Minibinder recognition of a DUF402 domain-containing protein

A phenylalanine stands out among the largely charged and polar side chains of one helix in the DUF402 domain-containing protein from Aliicoccus persicus. This helix and its surroundings form the target site for a 64-residue minibinder.

Target sequence: MRTKFIDKRGWRRVTDSSYKEQLVTLDDERCLVGLIRINKVTNPLTVKIVGEDVCVVAPGYRWLTIMPENKYYSITVMYDEDWKVLQYYIDINYEHTLELDNARRKDLYLDVLVLPSGKKEVVDKKDLKHALKKDKVTKEQFDFAYSIVDEVYQMLDSDFNGFTTFCNDCKEVMNK

Starting binder sequence: MKIDNKKIVTIKLAGKEVEMTGKELLYLLMVLSAEKDSKIAKKLYKEAVKDAKKYFPNYEFSTN

A model of the two together, with the target as the first chain:
Amino acid sequence: MRTKFIDKRGWRRVTDSSYKEQLVTLDDERCLVGLIRINKVTNPLTVKIVGEDVCVVAPGYRWLTIMPENKYYSITVMYDEDWKVLQYYIDINYEHTLELDNARRKDLYLDVLVLPSGKKEVVDKKDLKHALKKDKVTKEQFDFAYSIVDEVYQMLDSDFNGFTTFCNDCKEVMNK
Amino acid sequence: MKIDNKKIVTIKLAGKEVEMTGKELLYLLMVLSAEKDSKIAKKLYKEAVKDAKKYFPNYEFSTN
């Protein structure tokens, strides 16, 4: 399993950016929220999400990462230069560390990609399967990652508007 | 084979019966199996699996 930092230190594609982070509590959920404002890139990045090509890294774009203390997933909301949501990128994680200047999580490989329409897919299933075969994760870690995917799907299917409102509230806090 | 996340199980840990969901059991086993150099974690893992097999006999638990 690999540790991933919220501030995305060492991101080679993004050659100039600004970053700020805060500890916040919204809806009784304590979160570390980080905001990256992208100024310059080596090349824009377009990815395929649920069959759609979406540019997610370009000058003027913003990445808002929300890491809830007591959940096993974190959310990166990717915005264009007009604060229009391009996607919600949900990492499945083992452990969240809510320390200012050192905020990080331990990755469990799986991610849920969500379009603004609410269409979604699970990615990196092959990487997790490979990690299990190489004994880099246990069977319990493998199954836990999928159980959190199921939790995320249930949350999104039952209250997508609540999810998008929560993300927007975190953005508003960071824009004060 | 999956562990049913919502099933309530009773697991004996360190001499106490602890009631938990299948999701909580899976989390517990995940944490204990990751502590490869801990003698107590290995012992607790084996204790938990002993009872967990009664509920999920076809689940392939990790070997320590």
């Amino acid at each position: 399993m690999r540790t991933k930092f919220i501030d995305k230190r060492g991101w080679r594609r993004v050659t100039d950016s600004s970053y700020k982070e805060q500890l916040v509590t919204l809806d009784d959920e304590r979160c570390l929220v980080g905001l990256i404002r992208i100024n310059k890139v080596t090349n824009p990045l377009t990815v395929k999400i649920v069959g759609e090509d979406v540019c997610v890294v370009a000058p003027g774009y913003r990445w808002l990462t929300i890491m809830p203390e007591n959940k096993y997933y974190s959310i990166t909301v990717m915005y264009d230069e007009d604060w229009k949501v391009l996607q919600y990128y949900i990492d499945i994680n083992y452990e969240h560390t809510l320390e200012l200047d050192n905020a990080r999580r331990k990755d469990l490989y799986l991610d849920v990609l969500v379009l603004p329409s609410g269409k979604k897919e699970v990615v990196d299933k092959k990487d997790l399967k490979h990690a299990l075969k190489k004994d880099k994760v246990t069977k319990e870690q493998f199954d836990f990652a999928y159980s959190i995917v199921d939790e995320v799907y249930q949350m999104l299917d039952s209250d997508f508007n609540g999810f998008t409102t929560f993300c927007n509230d975190c953005k508003e806090v960071m824009n004060k | 084979m999956k562990i049913d996340n919502k099933k309530i199980v009773t697991i004996k840990l360190a001499g106490k019966e602890v009631e938990m969901t299948g999701k909580e059991l899976l989390y517990l086993l995940m944490v204990l199996s990751a502590e490869k150099d801990s003698k107590i974690a290995k012992k607790l893992y084996k204790e938990a699996v002993k009872d967990a097999k009664k509920y999920f006999p076809n689940y392939e638990f990790s070997t320590n």

Every structure and every effect on binding described here is computed rather than measured. Each design is made from the current lead and compared with it. The first lead is the starting binder, which cannot be placed reliably on the target.

Design 1. The V31H variant's engagement with the target is predicted to remain about steady. A small hydrophobic side chain in the binder's first helix becomes a polar ring, but neither version settles into a dependable pose, so there are no contacts to compare. The starting binder remains the current lead.

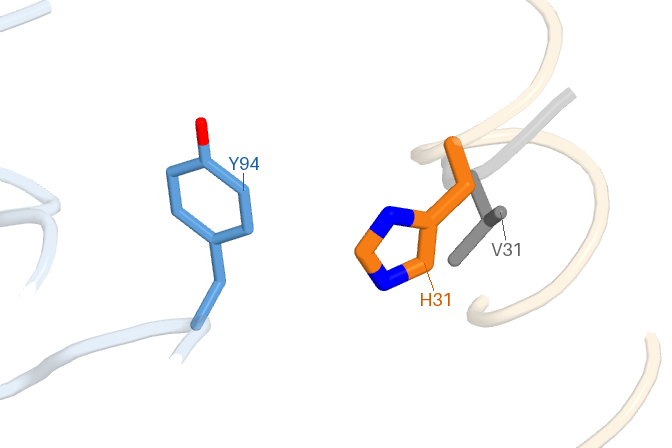
V31H near target Tyr94, with the old side chain in gray, the new one in orange and the target residue in blue. These views use one predicted model apiece and draw its polar contacts as dashes; a bond that most other predictions lack is treated as absent in the text.

Design 2. The expectation is that K23F strengthens binding. With lysine at this first-helix position the pose is uncertain, whereas Phe23 rests against target Tyr72, Phe144 and Ile148. A nonpolar ring plausibly suits this aromatic and aliphatic patch better than a flexible, charged chain does. K23F is carried forward.

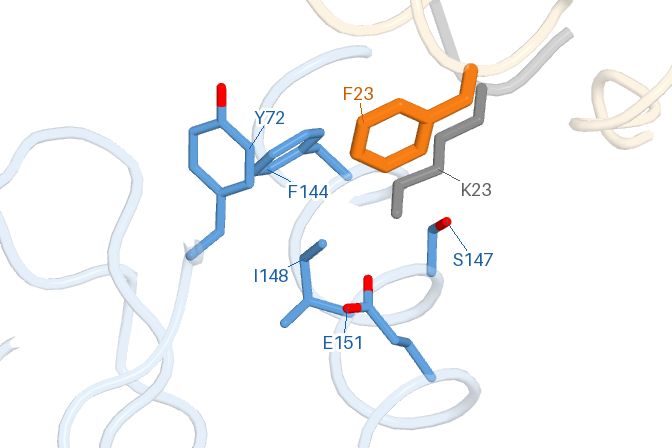
K23F with target Tyr72, Phe144, Ser147, Ile148 and Glu151.

Design 3. The predicted consequence of Y27R is weakened binding. Binder Tyr27, a helical turn beyond Phe23, lies against target Tyr72 and Phe144; with arginine there, the complex is no longer well defined. In this background the binder may depend on the packing of that ring. Tyr27 stays.

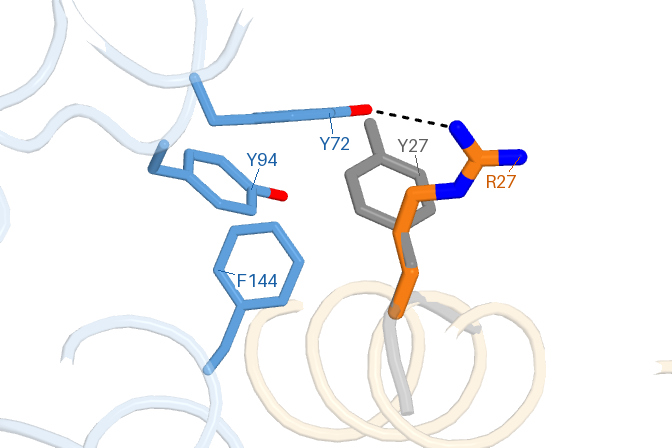
Y27R with target Tyr72, Tyr94 and Phe144.

Design 4. The M30A variant's engagement is predicted to intensify greatly. Met30, in the binder's first helix, contacts target Tyr94, Glu140, Gln141 and Phe144, while alanine keeps only Glu140 and Gln141. Elsewhere, binder Asn5 gains hydrogen bonds to target Glu151 and the Ser147 backbone, and binder Phe23 reaches Ser147, although binder Lys36 loses its hydrogen bond to the target's Asp135 backbone. Removing bulk probably lets the whole helix seat more favorably. M30A joins K23F in the current lead.

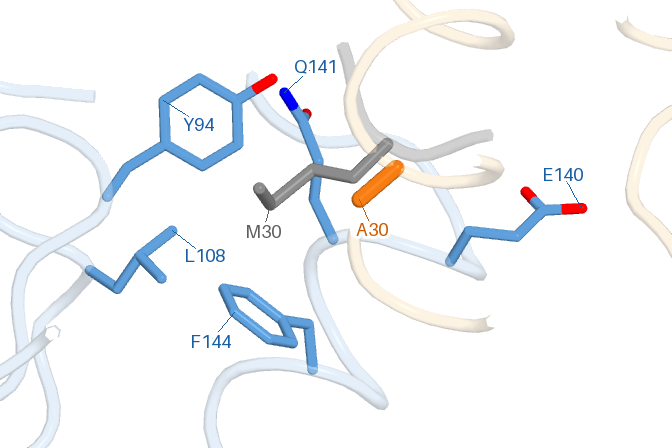
M30A with target Tyr94, Leu108, Glu140, Gln141 and Phe144.

Design 5. F23Y is expected to weaken binding. Either ring touches target Tyr72, Phe144, Ser147, Ile148 and Glu151, so the contacts do not explain the difference. One possibility is that the added hydroxyl gives up water without finding a hydrogen-bond partner. The binder keeps Phe23.

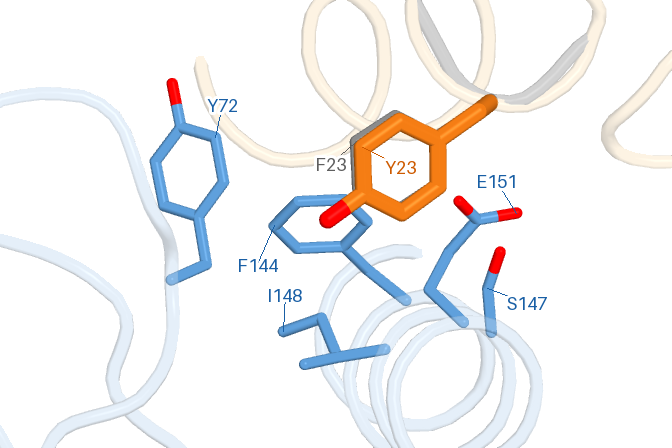
F23Y with target Tyr72, Phe144, Ser147, Ile148 and Glu151.

Design 6. The computed consequence of L29M/Y59H is greatly weakened binding. In the binder's first helix, Leu29 leans on target Glu140, which methionine only grazes. In a binder loop, Tyr59 hydrogen-bonds to target Lys139 and Asp143, whereas the shorter histidine merely rests against Asp143. Binder Tyr27 and Ser33 gain packing, but Asn5 loses its hydrogen bonding to target Ser147 and binder Leu26 parts from Glu140. Either mutation, or both, could be responsible, and neither is kept.

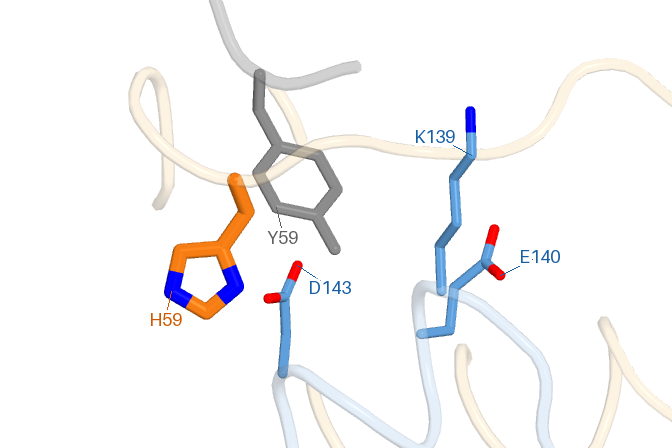
Y59H with target Lys139, Glu140 and Asp143.

Design 7. The L29I variant's engagement is predicted to fade sharply. Both isomers contact target Glu140, but the surroundings shift. Binder Tyr27 and the Val31 backbone gain hydrogen bonds with target Tyr94, while binder Asn5 again loses its bonds to target Ser147 and binder Leu26 leaves Glu140. Since methionine accompanied similar losses, leucine's shape may help set the position of the helix. Leu29 stays.

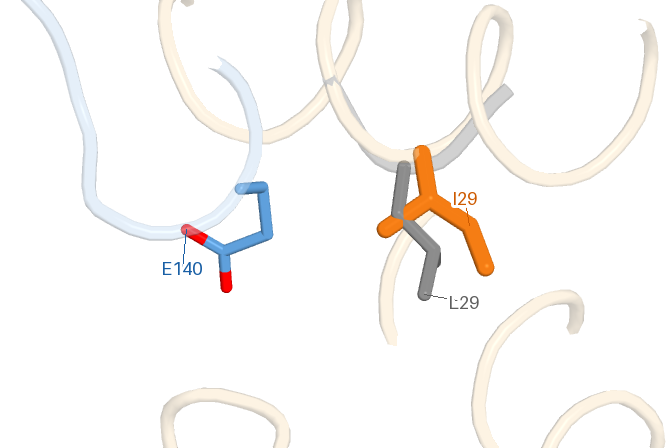
L29I beside target Glu140.

Design 8. The expectation is that Y27R/F61Y greatly strengthens binding. Binder Arg27 preserves the tyrosine's contacts with target Tyr72 and Phe144, and also lies against target Tyr94 and hydrogen-bonds to its backbone. Arginine suits such a setting, since its flat, charged tip can stack on rings and donate to a carbonyl. Binder loop residue 61 only brushes target Glu140 before and after. Binder Ala30 now meets Phe144, while Tyr59 loses its bond to target Lys139. Y27R alone was unfavorable with Met30 present, so the reversal could reflect room made by Ala30, help from Tyr61, or both. Both mutations enter the current lead.

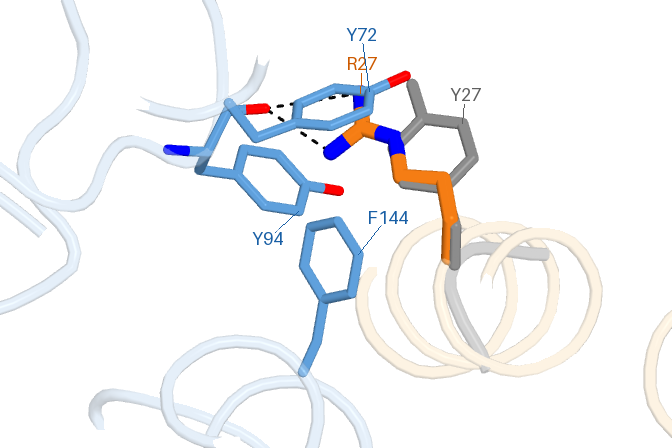
Y27R with target Tyr72, Tyr94 and Phe144.

Design 9. The modelled consequence of S33L is much weaker binding. Ser33, in the binder's first helix, touches and hydrogen-bonds to target Thr138; leucine touches Thr138 and Glu140 but cannot make that bond. Despite new contacts from binder Ala30, Ala34 and Tyr59, the salt bridge from binder Lys2 to target Asp150 disappears, as do bonds from binder Asn5 to target Glu151 and the Ser147 backbone. Extra bulk at one end of the interface may pry open the other. Ser33 is retained.

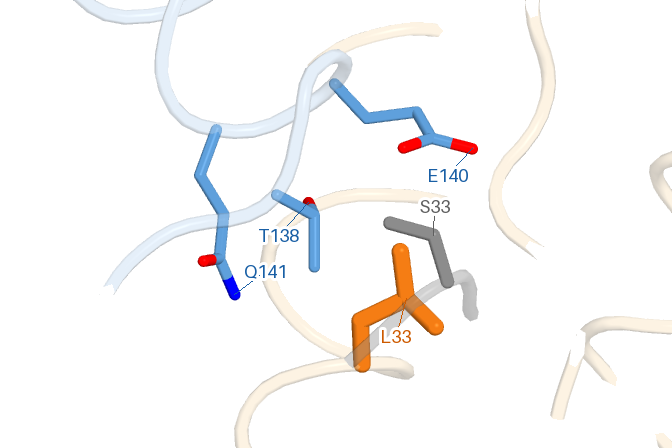
S33L with target Thr138, Glu140 and Gln141.

Design 10. The R27E variant's engagement is predicted to fall steeply. Arginine's contacts with target Tyr72, Tyr94 and Phe144 give way to an uncertain pose. A carboxylate cannot donate a hydrogen bond to the Tyr94 backbone, and is probably a poor partner for electron-rich ring faces. The binder keeps Arg27.

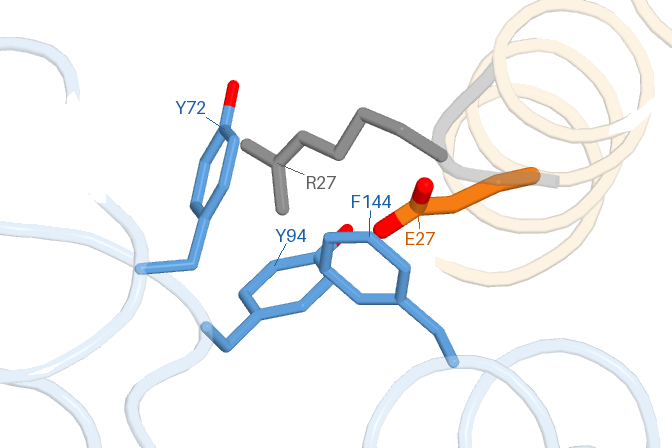
R27E laid onto the earlier design's pose, with target Tyr72, Tyr94 and Phe144.

Design 11. S62M is expected to leave binding essentially unchanged. Binder loop residue Ser62 hydrogen-bonds to target Glu140 through both backbone and side chain, and methionine preserves the backbone bond. Binder Ser33 gains contact with Glu140 as Leu26 loses it, and binder Glu60 meets target Lys139. The serine hydroxyl thus appears dispensable, or its loss is offset. The current lead stands.

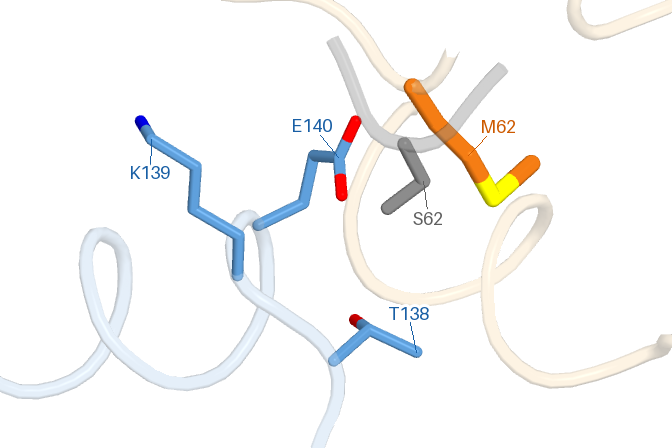
S62M with target Thr138, Lys139 and Glu140.

Design 12. The predicted consequence of A30L is severely weakened binding. Binder Ala30 fits against target Glu140, Gln141 and Phe144, whereas the leucine variant cannot be placed with confidence. Together with the earlier methionine result, this suggests that the helices approach too closely here to accommodate a large side chain well. Ala30 stays.

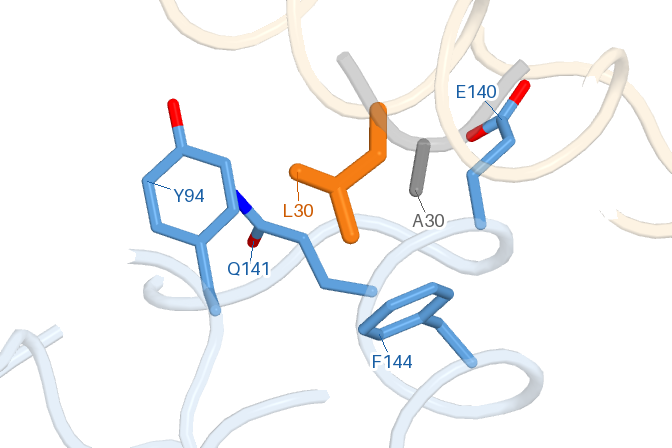
A30L with target Tyr94, Glu140, Gln141 and Phe144.

Design 13. The K6E/S62R variant's engagement is computed to fade markedly. Both positions lie in binder loops: Lys6 skims target Gln154, and Ser62 hydrogen-bonds to target Glu140. The variant has no reliable pose. A new negative charge near the acidic target helix may be repelled, or arginine may disturb its loop, but these effects cannot be separated. Neither mutation is kept.

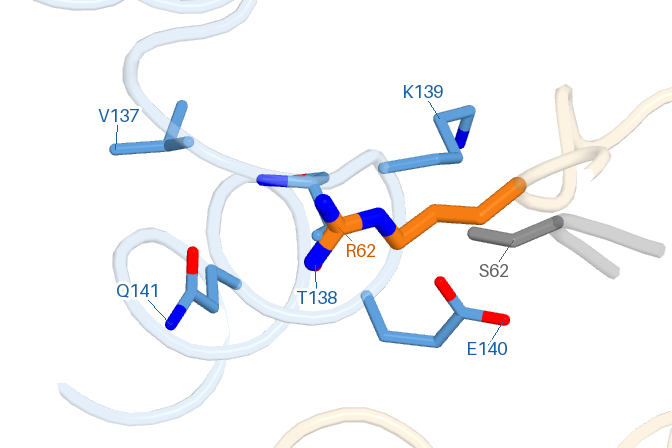
S62R laid onto the earlier design's pose, with target Val137, Thr138, Lys139, Glu140 and Gln141.

Design 14. The expectation is that Y45R greatly weakens binding. From the binder's second helix, Tyr45 lies against target Glu140 and hydrogen-bonds to it. Arginine, despite its complementary charge, finds no lasting contact. Binder Tyr59 gains a bond to the target's Lys139 backbone, but binder Lys2 loses its salt bridge and Asn5 loses hydrogen bonds. The rigid ring probably positions a donor more precisely than a flexible chain can. Tyr45 is retained.

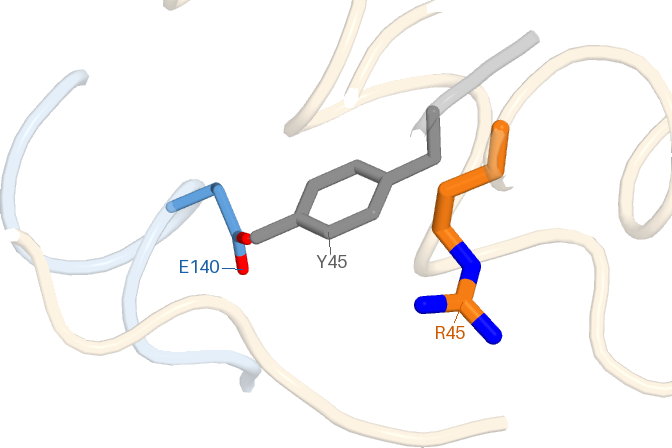
Y45R beside target Glu140.

Design 15. The computed consequence of F23Y/Y61K is much weaker binding. Binder Tyr23 has the same target neighbors as phenylalanine, and loop residue 61 still only grazes target Glu140. Binder Ala30 and Ser33 gain contacts, but Leu26 comes away from target Glu140, Asp143 and Phe144. F23Y was unfavorable alone and probably contributes, while the share of Y61K is unknown. The current lead is unchanged.

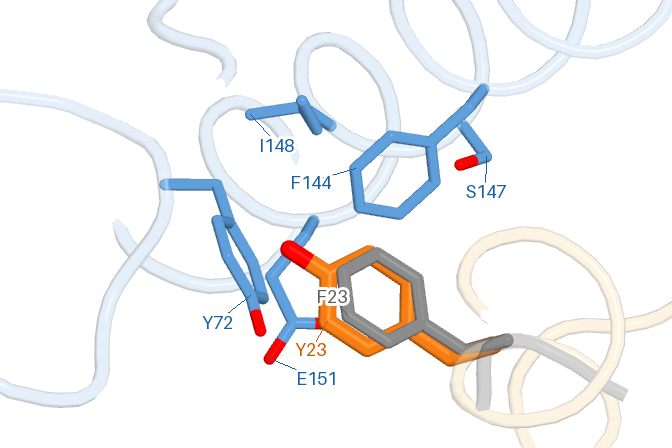
F23Y with target Tyr72, Phe144, Ser147, Ile148 and Glu151.

Design 16. The N5V/L26I variant's engagement is predicted to drop sharply. Binder loop residue Asn5 hydrogen-bonds to target Glu151 and the Ser147 backbone, and binder Leu26, in the first helix, covers target Glu140, Asp143 and Phe144. After mutation the pose is unresolved. Valine lacks the bonding amide and isoleucine moves bulk toward the helix backbone, so either could be at fault. Neither is adopted.

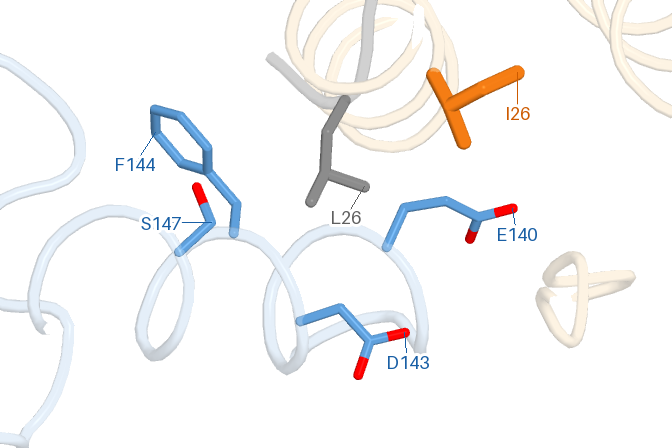
L26I laid onto the earlier design's pose, with target Glu140, Asp143, Phe144 and Ser147.

The best binder overall is design 8, which carries K23F/Y27R/M30A/F61Y. Its interface is modelled with confidence, and it is predicted to bind far better than the starting binder.

Final binder sequence: MKIDNKKIVTIKLAGKEVEMTGFELLRLLAVLSAEKDSKIAKKLYKEAVKDAKKYFPNYEYSTN

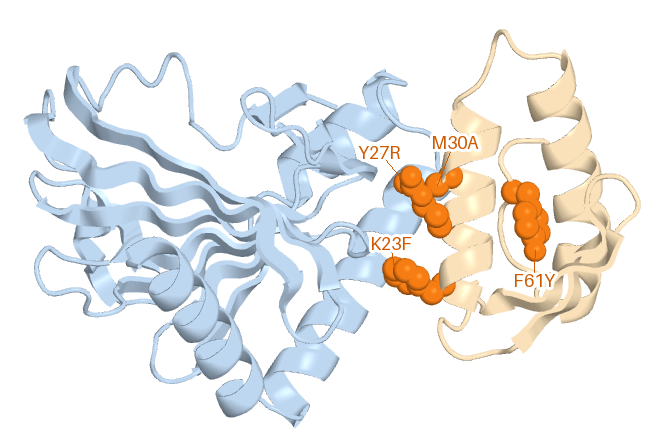
The final complex, with the target in pale blue, the binder in pale orange and the side chains that differ from the start as orange spheres.

The predictions favor a binder helix fitted closely around target Phe144. On that helix they favor phenylalanine at 23 for the patch by target Tyr72 and Ile148, leucines at 26 and 29, a small alanine at 30, and serine at 33 to bond with target Thr138. Arginine at 27, reaching the target's Tyr94 backbone, is favored in the company of binder Ala30 and Tyr61.

Around this core, the favored design meets the target's acidic residues with well-placed partners: binder Tyr45 and the Ser62 backbone for Glu140, binder Tyr59 for Asp143, binder Lys2 for Asp150, and binder Asn5 for Glu151. Support for binder positions 2, 5, 26 and 59 is less direct, since none is mutated alone. The predictions disfavor a ring hydroxyl at 23, negative charge at 27, isoleucine at 29, bulk at 30 or 33, and trading the tyrosine at 45 for arginine on the strength of charge alone.